# Nanobody variants against the repressor CarH

A phenylalanine projecting from a helix of CarH, an HTH-type transcriptional repressor from Desulfovibrionaceae, formed the centre of the site modelled here with a nanobody (VHH). All structures and binding effects were computed, and experiments might show something different.

Target sequence: MTDAPRSKTWKIGQIAELVGLKPFVLRYWETEFPQLAPIRTPKGQRVYTEEHLRLIRIIQRCMHEEGMTLEGTRRRLAEGERRDALKTMVERELLSIRSLLDPEDAP

Starting nanobody: EVQLVESGGGLVQPGRSLTLSCAASGSGSNTNQMGWYRQAPGKQRELVAAIIGETTHYADSVKGRFTISRDNAKNSIYLQMNSLRPEDTALYYCARINIFSSEADYWGQGTQVTVSS

This is the structural model for those sequences.
């Protein structure tokens, strides 16, 4: 029995099978959706993360189920990135405000 | 409506070559996401080669012997088949590949390739 990776990662064949695509189609998606660029292991091997899986599922919903264009889907993904960045910034500000109100509980 | 018409099949001896052609026509047709599939008697249809954008893919059984290519001016794709073997005998289909499902959504009628001594 092999140990599971600590952060889930997949090679292209594994993630393609998980999402119901052929690997060569997913490689094409990488050329159209920069957010899908795989990361590299210390040995330089290309792998995909749970974030890539989430993005692939969003793309599948946008284009297959909702009938969005390729460009519309790209905009949806870029908007989501901006929204995620804003969410992180708001969380940081809320934690900063909490520290001002109750400094002895500050982490 | 997209229409796909294959040509170039025939009877050839082992070791010889053939070139298959597939012309796409009709409203909204293009050759950006295409593939060649084949179906041998008693077997399921299988992908032989695909070309999507500049990305190509080949089944292991044909790597090094077959080459897929595109001519945008003729709205056509080709399959160069070299070093043909009897196991390459099949009905060959041109298809458009849906890049969101990885499945073919339009098919030609097929062209027969028979490799026999």
């Amino acid at each position: 029995m092999t140990d599971a990776p600590r952060s889930k990662t997949w090679k292209i064949g594994q993630i393609a099978e998980l999402v119901g695509l052929k690997p060569f189609v997913l490689r094409y998606w990488e050329t159209e959706f920069p957010q899908l660029a795989p990361i590299r292991t210390p040995k330089g091997q290309r792998v995909y993360t749970e974030e890539h899986l989430r993005l692939i599922r969003i793309i599948q919903r946008c284009m297959h189920e909702e009938g969005m264009t390729l460009e519309g889907t790209r905009r949806r993904l870029a908007e989501g990135e901006r929204r995620d960045a804003l969410k992180t910034m708001v969380e940081r500000e809320l934690l900063s405000i909490r520290s001002l109100l109750d400094p002895e509980d500050a982490p | 409506e997209v229409q796909l018409v294959e040509s170039g099949g025939g009877l050839v001896q082992p070791g010889r070559s053939l070139t298959l052609s597939c012309a796409a026509s009709g409203s909204g047709s293009n050759t950006n996401q295409m593939g060649w599939y084949r179906q041998a008697p008693g077997k399921q249809r299988e992908l032989v080669a695909a070309i999507i954008g500049e990305t190509t893919h080949y089944a292991d059984s044909v790597k090094g012997r077959f080459t897929i290519s595109r001519d945008n001016a003729k709205n056509s794709i080709y399959l160069q088949m070299n070093s043909l073997r009897p196991e390459d005998t099949a009905l060959y289909y041109c298809a458009r590949i849906n890049i969101f499902s990885s499945e073919a959504d339009y098919w030609g009628q097929g062209t027969q390739v028979t490799v026999s001594s």

Numbering runs sequentially along each chain and follows no antibody scheme. The target's Phe24 was enclosed by the binder's Leu47 (framework), Ala50, Ile52 and His57 (CDR2), and Ile97 (CDR3). Further along CDR3, Ile99 lay against target Tyr28 and made a backbone hydrogen bond to Trp29, while Phe100 met target Trp29 and Met63. Binder Ser102 rested on target Leu21 and Lys22 and hydrogen-bonded to the Lys22 backbone. Each design was made from, and compared with, the best one so far, called the template.

## CDR2 and CDR3 around the aromatic helix

G53L with S102Y came out far behind in the prediction. In the template, Gly53 only grazed target Tyr28, whereas Ser102 fitted against the loop carrying Lys22. The design could not be placed reliably, so crowding by the two larger side chains was plausible but unconfirmed.

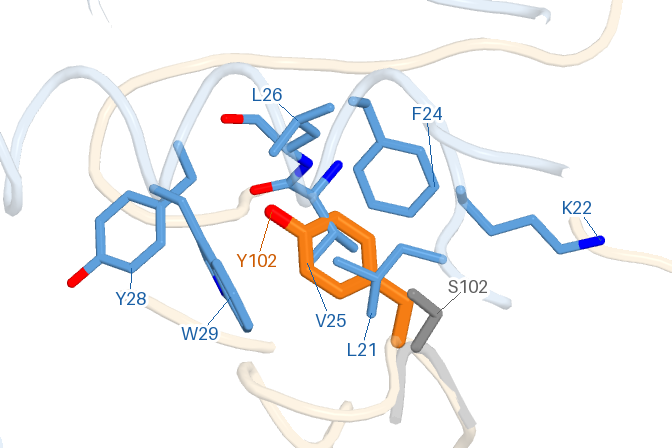
S102Y laid onto the template's pose near target Leu21, Lys22 and Val25, with the old side chain gray, the new one orange and target residues blue. These views use one predicted model apiece and draw its polar contacts as dashes; the discussion ignores those that don't recur across predictions.

Combining I52W and I99W made the modelled interaction much weaker. Both isoleucines had touched target Tyr28, and Ile52 also lined Phe24. No dependable pose emerged, and the indole rings may have been too large for a surface already occupied by the target's own aromatic groups.

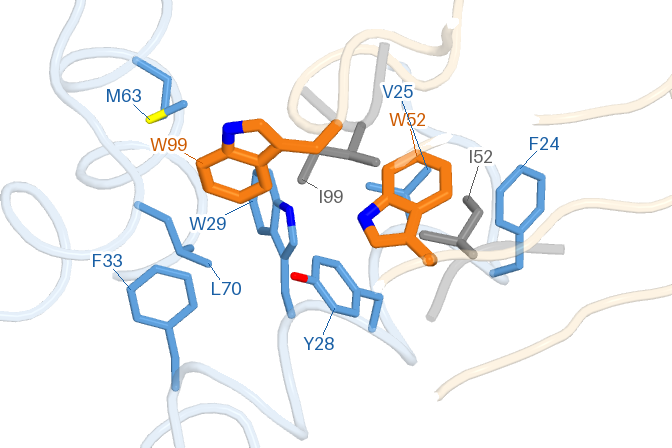
I52W and I99W beside target Phe24, Tyr28 and Trp29.

With H57Y and I99W, the design fell behind in the prediction. His57 had bordered target Phe24 and Ile99 had bordered Tyr28, but the new contacts were uncertain. The loss was smaller than in the preceding design, suggesting that Tyr57 was an easier companion for Trp99 than Trp52 had been.

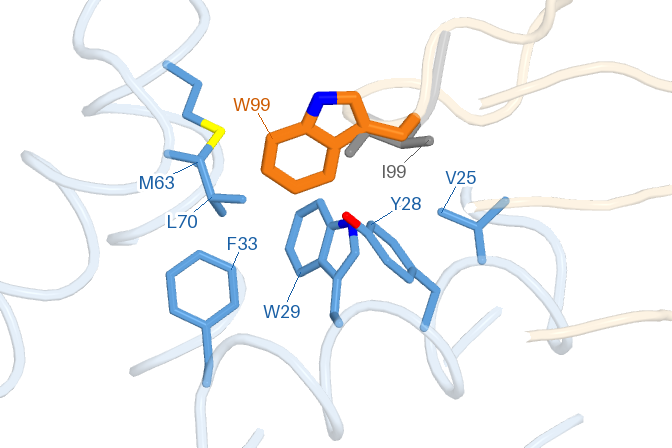
I99W among target Tyr28, Trp29 and Met63.

## The loop at target Leu21 and Lys22

H57Y paired with S102T greatly weakened the modelled interaction. These replacements altered both a contact with target Phe24 and the residue bonded to the Lys22 backbone. Without a trustworthy pose, this design alone could not show which mattered more.

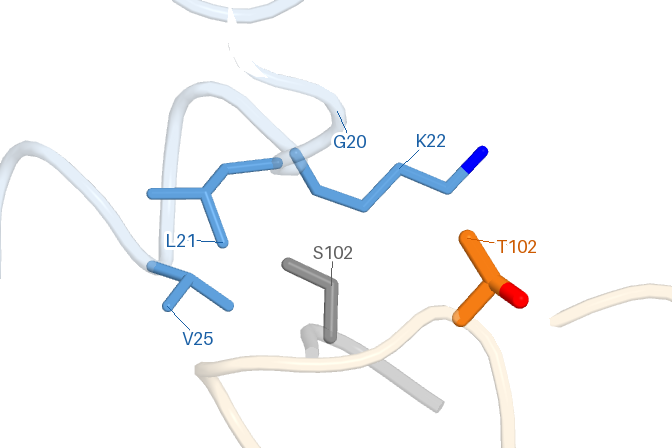
S102T laid onto the template's pose beside target Leu21 and Lys22.

S102D alone came out behind in the prediction. Aspartate formed a salt bridge with target Lys22 but gave up serine's backbone hydrogen bond and its packing against the loop. Elsewhere, binder Ile97 left Phe24, and Ile99 traded its Tyr28 contact and Trp29 hydrogen bond for packing against Val25 and Trp29, while binder Thr55 reached Tyr28. The charge pair apparently did not repay this rearrangement.

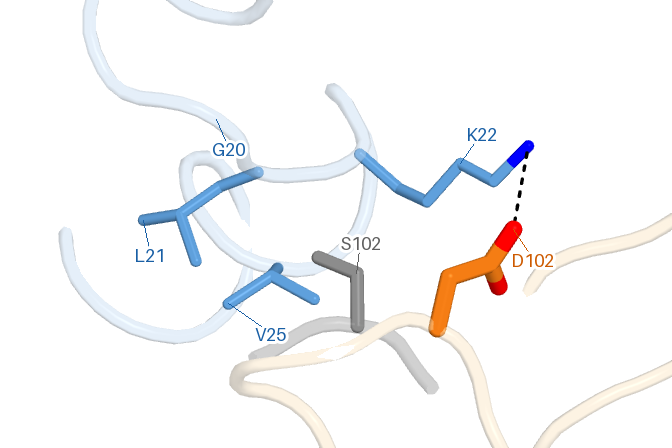
S102D with target Gly20, Leu21, Lys22 and Val25.

The modelled interaction also became weaker with S102T on its own. Threonine retains a hydroxyl, yet the design had no reliable placement. Its extra methyl group may have obstructed the close approach that serine made to the target's Lys22 backbone. The larger loss when H57Y accompanied it suggested an added cost from tyrosine in that setting.

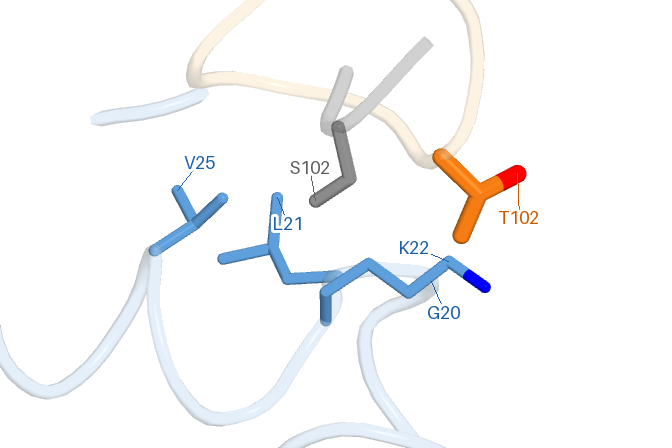
S102T next to target Leu21, Lys22 and Val25.

N32Y together with S102T finished behind the template in the prediction. Asn32, in CDR1, had made only glancing contact with target Tyr28, and the tyrosine's position could not be established. The outcome resembled that of S102T alone, giving no sign that an added ring compensated for the change at the loop.

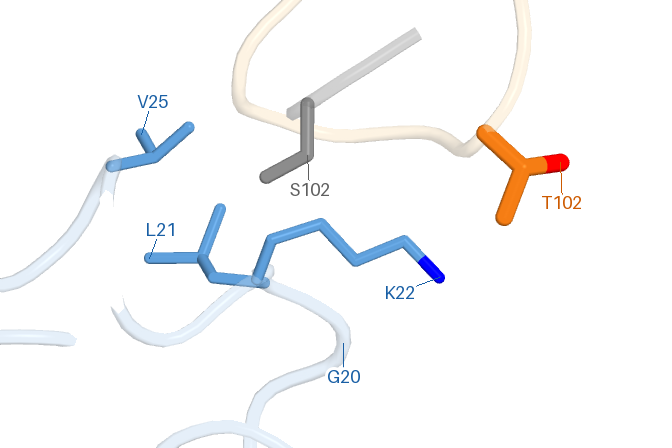
S102T superimposed on the template's pose, with target Gly20, Leu21 and Lys22.

## CDR3 at target Trp29 and Met63

The single replacement F100M came out ahead in the prediction and became the template. Methionine touched the same target residues as phenylalanine, Trp29 and Met63, so the contacts alone did not explain the gain. A flexible, unbranched hydrophobic chain may have conformed to this patch more easily than a rigid ring.

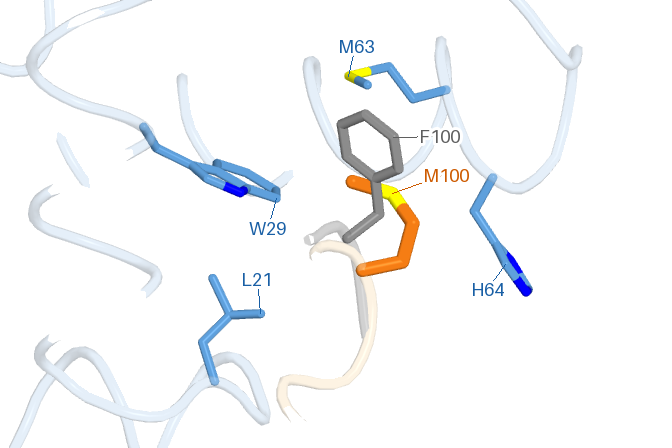
F100M near target Trp29, Met63 and His64.

T55I, I99G and M100I together made the modelled interaction far weaker. Ile55 spread across target Arg27, Tyr28 and Thr31, where threonine had made little contact, and binder Asn32 gained a hydrogen bond to Tyr28. Gly99 kept the backbone bond to Trp29 but had no side chain to cover Tyr28, and Ile100 exchanged Trp29 for His64 while retaining Met63. Lost packing and greater loop flexibility at glycine were a likely cost, although no replacement was isolated.

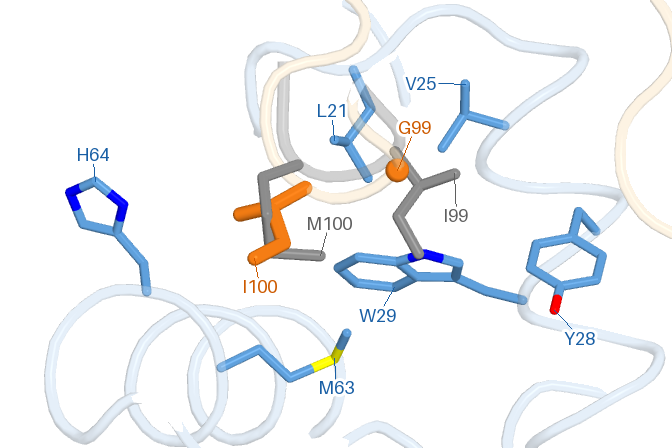
M100I and I99G with target Tyr28, Trp29, Met63 and His64.

## Across the target's loop and helix

A design carrying I52V and S101K fell far behind in the prediction. Valine shortened a side chain that had touched target Phe24 and Tyr28, while lysine replaced a serine that skimmed Gly20 and Leu21. The pose was unresolved, but a long, positively charged side chain close to target Lys22 could have been unfavorable.

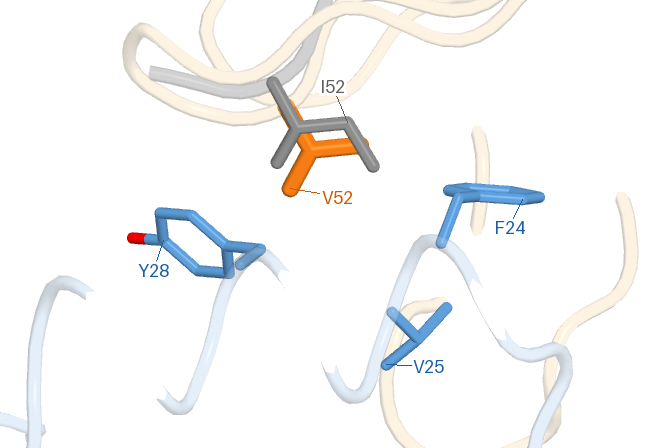
I52V facing target Phe24, Val25 and Tyr28.

N30G, T55V and S102T left the modelled interaction much weaker. Binder position 30 had no lasting target contact before or after. Val55 gained packing against Arg27 and Tyr28, and Ile99 reached Met63 and Leu70, but Ile97 lost Phe24. Ser102 in this template had touched target Leu21, Lys22 and Val25, whereas threonine kept only Lys22 and lost the hydrogen bond. This agreed with the idea that branching disturbed the fit at the loop.

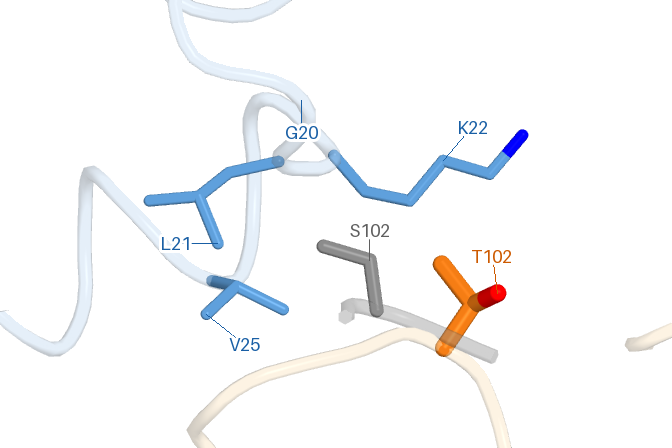
S102T alongside target Leu21, Lys22 and Val25.

The prediction put A50V, I52N and S102A far behind the template. Around target Phe24, the replacements added bulk at one contact and made another polar. Alanine also removed the hydroxyl available to the Lys22 backbone. Any of these could have contributed, and no reliable structure was available to distinguish them.

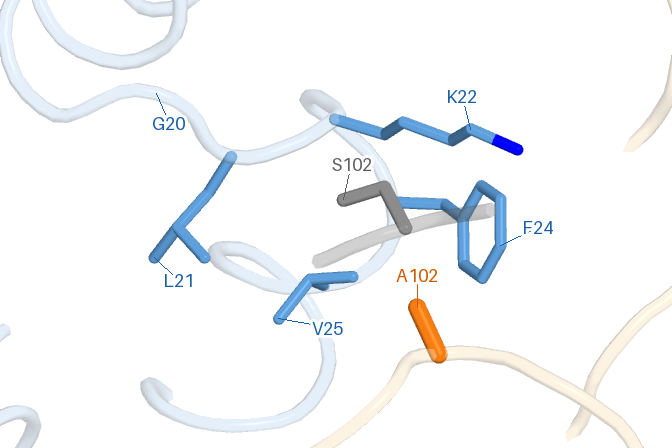
S102A near target Leu21, Lys22 and Phe24.

M100F with S102G sharply weakened the modelled interaction. The first replacement undid the earlier gain at target Trp29 and Met63, and the second removed the side chain bonded to Lys22. The new contacts could not be assigned, but the result suggested that small size alone was insufficient at binder position 102.

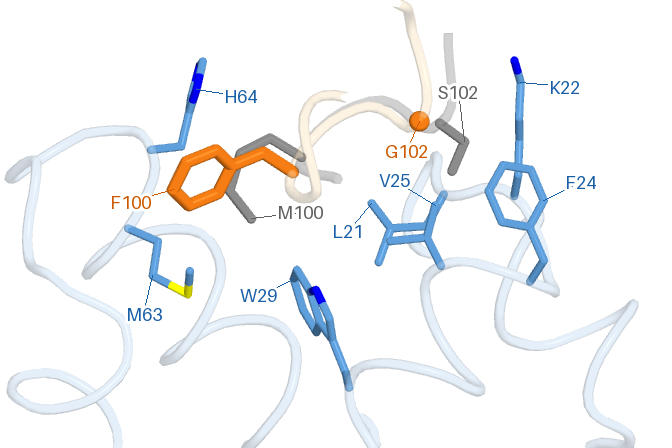
M100F and S102G with target Lys22, Trp29 and Met63.

I99L, S102G and E103D likewise came out far behind in the prediction. Leucine changed the branching of a side chain that had lain on target Tyr28, and aspartate shortened one that had only brushed Lys22. No settled pose was obtained. Loss of the serine hydroxyl was again a plausible cause, though inseparable from the other changes.

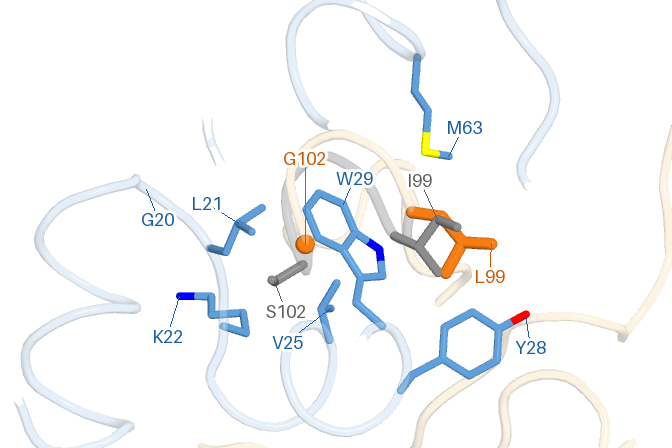
I99L and S102G beside target Lys22, Tyr28 and Trp29.

## The surface around target Phe24 and Tyr28

With I52V, H57Y and S101T, the modelled interaction became stronger, and all three were carried into the template. Val52 retained target Phe24 and Tyr28, Tyr57 retained Phe24, and Thr101 remained at the fringe of Gly20 and Leu21. Binder Thr55 settled against Tyr28, while Met100 lost Trp29. A small shift in seating may have helped, but the gain could not be assigned to one replacement. Since valine was tolerated here, lysine became the likelier cause of the earlier loss with I52V and S101K.

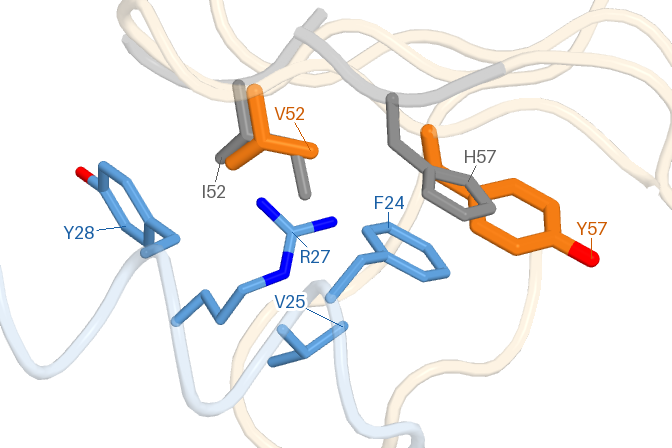
I52V and H57Y around target Phe24, Arg27 and Tyr28.

T55V with Y57H moved ahead in the prediction and supplied the next template. Val55 touched target Arg27 and Tyr28 as threonine had, and the restored histidine stayed against Phe24. Binder Asn32 gained a hydrogen bond to Tyr28, and Ile99 extended to Met63. Exchanging a hydroxyl for a methyl at position 55 may have suited the tyrosine ring and the aliphatic part of arginine, although the reversion at 57 could also have contributed.

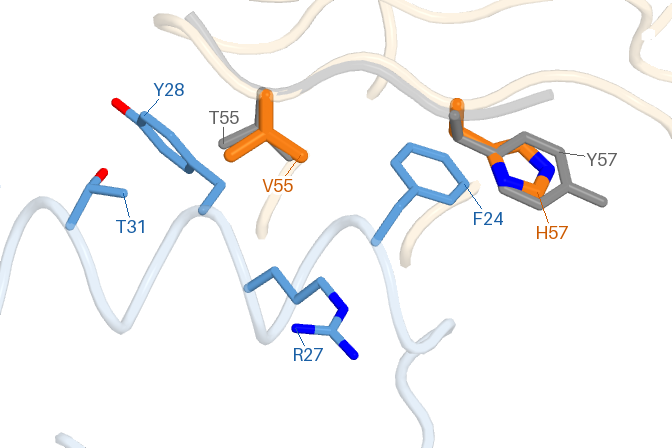
T55V and Y57H with target Phe24, Arg27, Tyr28 and Thr31.

V52W and H57Y made the modelled interaction far weaker. Both enlarged side chains that had bordered target Phe24, and the binder could no longer be positioned with confidence. Tyr57 had been tolerated alongside Val52, whereas both designs containing Trp52 lost heavily, pointing to excess bulk at position 52.

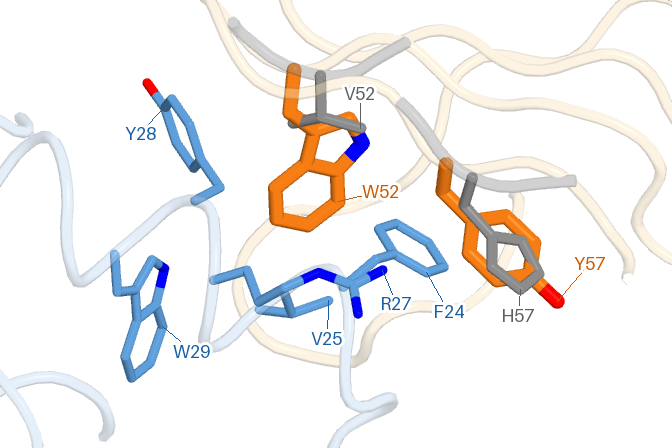
V52W and H57Y near target Phe24, Val25 and Tyr28.

I99Y combined with T101L landed far behind in the prediction. Ile99 had bridged target Tyr28 and Met63 while its backbone bonded to Trp29, and Thr101 had scarcely reached the target. The new arrangement was uncertain. Tyrosine may have overfilled the isoleucine's space, though a cost from leucine could not be excluded.

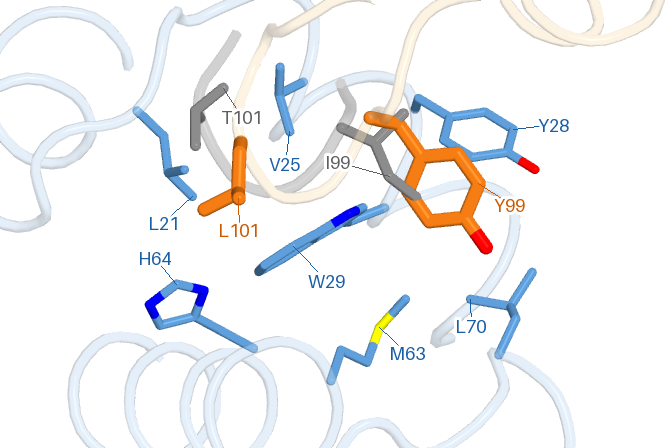
I99Y and T101L among target Leu21, Tyr28, Trp29 and Met63.

## The whole interface

The best design was the template produced by T55V and Y57H. It differed from the start by I52V, T55V, F100M and S101T, came out far ahead of it in the prediction, and had a confidently modelled interface.

Final nanobody: EVQLVESGGGLVQPGRSLTLSCAASGSGSNTNQMGWYRQAPGKQRELVAAIVGEVTHYADSVKGRFTISRDNAKNSIYLQMNSLRPEDTALYYCARINIMTSEADYWGQGTQVTVSS

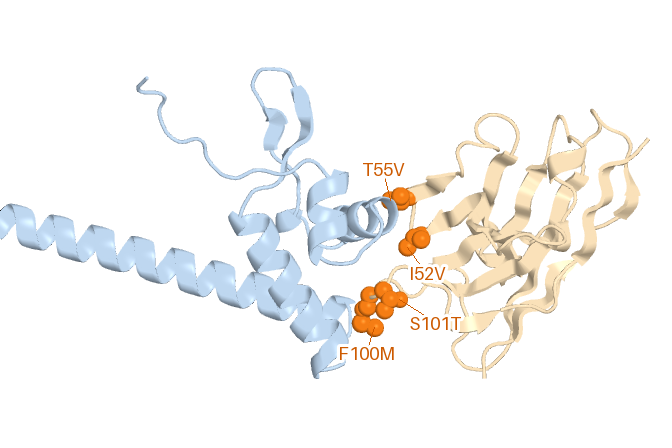
The final complex, with the target pale blue, the binder pale orange and side chains that differ from the start shown as orange spheres.

The predictions favored a compact, largely hydrophobic enclosure for target Phe24, built from binder Leu47, Ala50, Val52, His57 and Ile97. Target Tyr28 was covered by the branched aliphatic side chains of Val52, Val55 and Ile99, with a hydrogen bond from Asn32. Ile99 also linked this patch to Trp29 and Met63. Flexible methionine was preferred over phenylalanine at binder position 100, where it finally lay against target Met63 and His64.

At the target's loop, the predictions favored serine at binder position 102, small enough to approach and able to hydrogen-bond to the Lys22 backbone. Every design that replaced it fell behind, even one that gained a salt bridge. On the less direct evidence of combined replacements, they also argued against tryptophan or asparagine at 52, lysine or leucine at 101, and exchanging Ile99 for glycine, leucine or an aromatic residue. Overall, predicted binding benefited from closely fitting side chains of modest size, with the serine hydrogen bond preserved.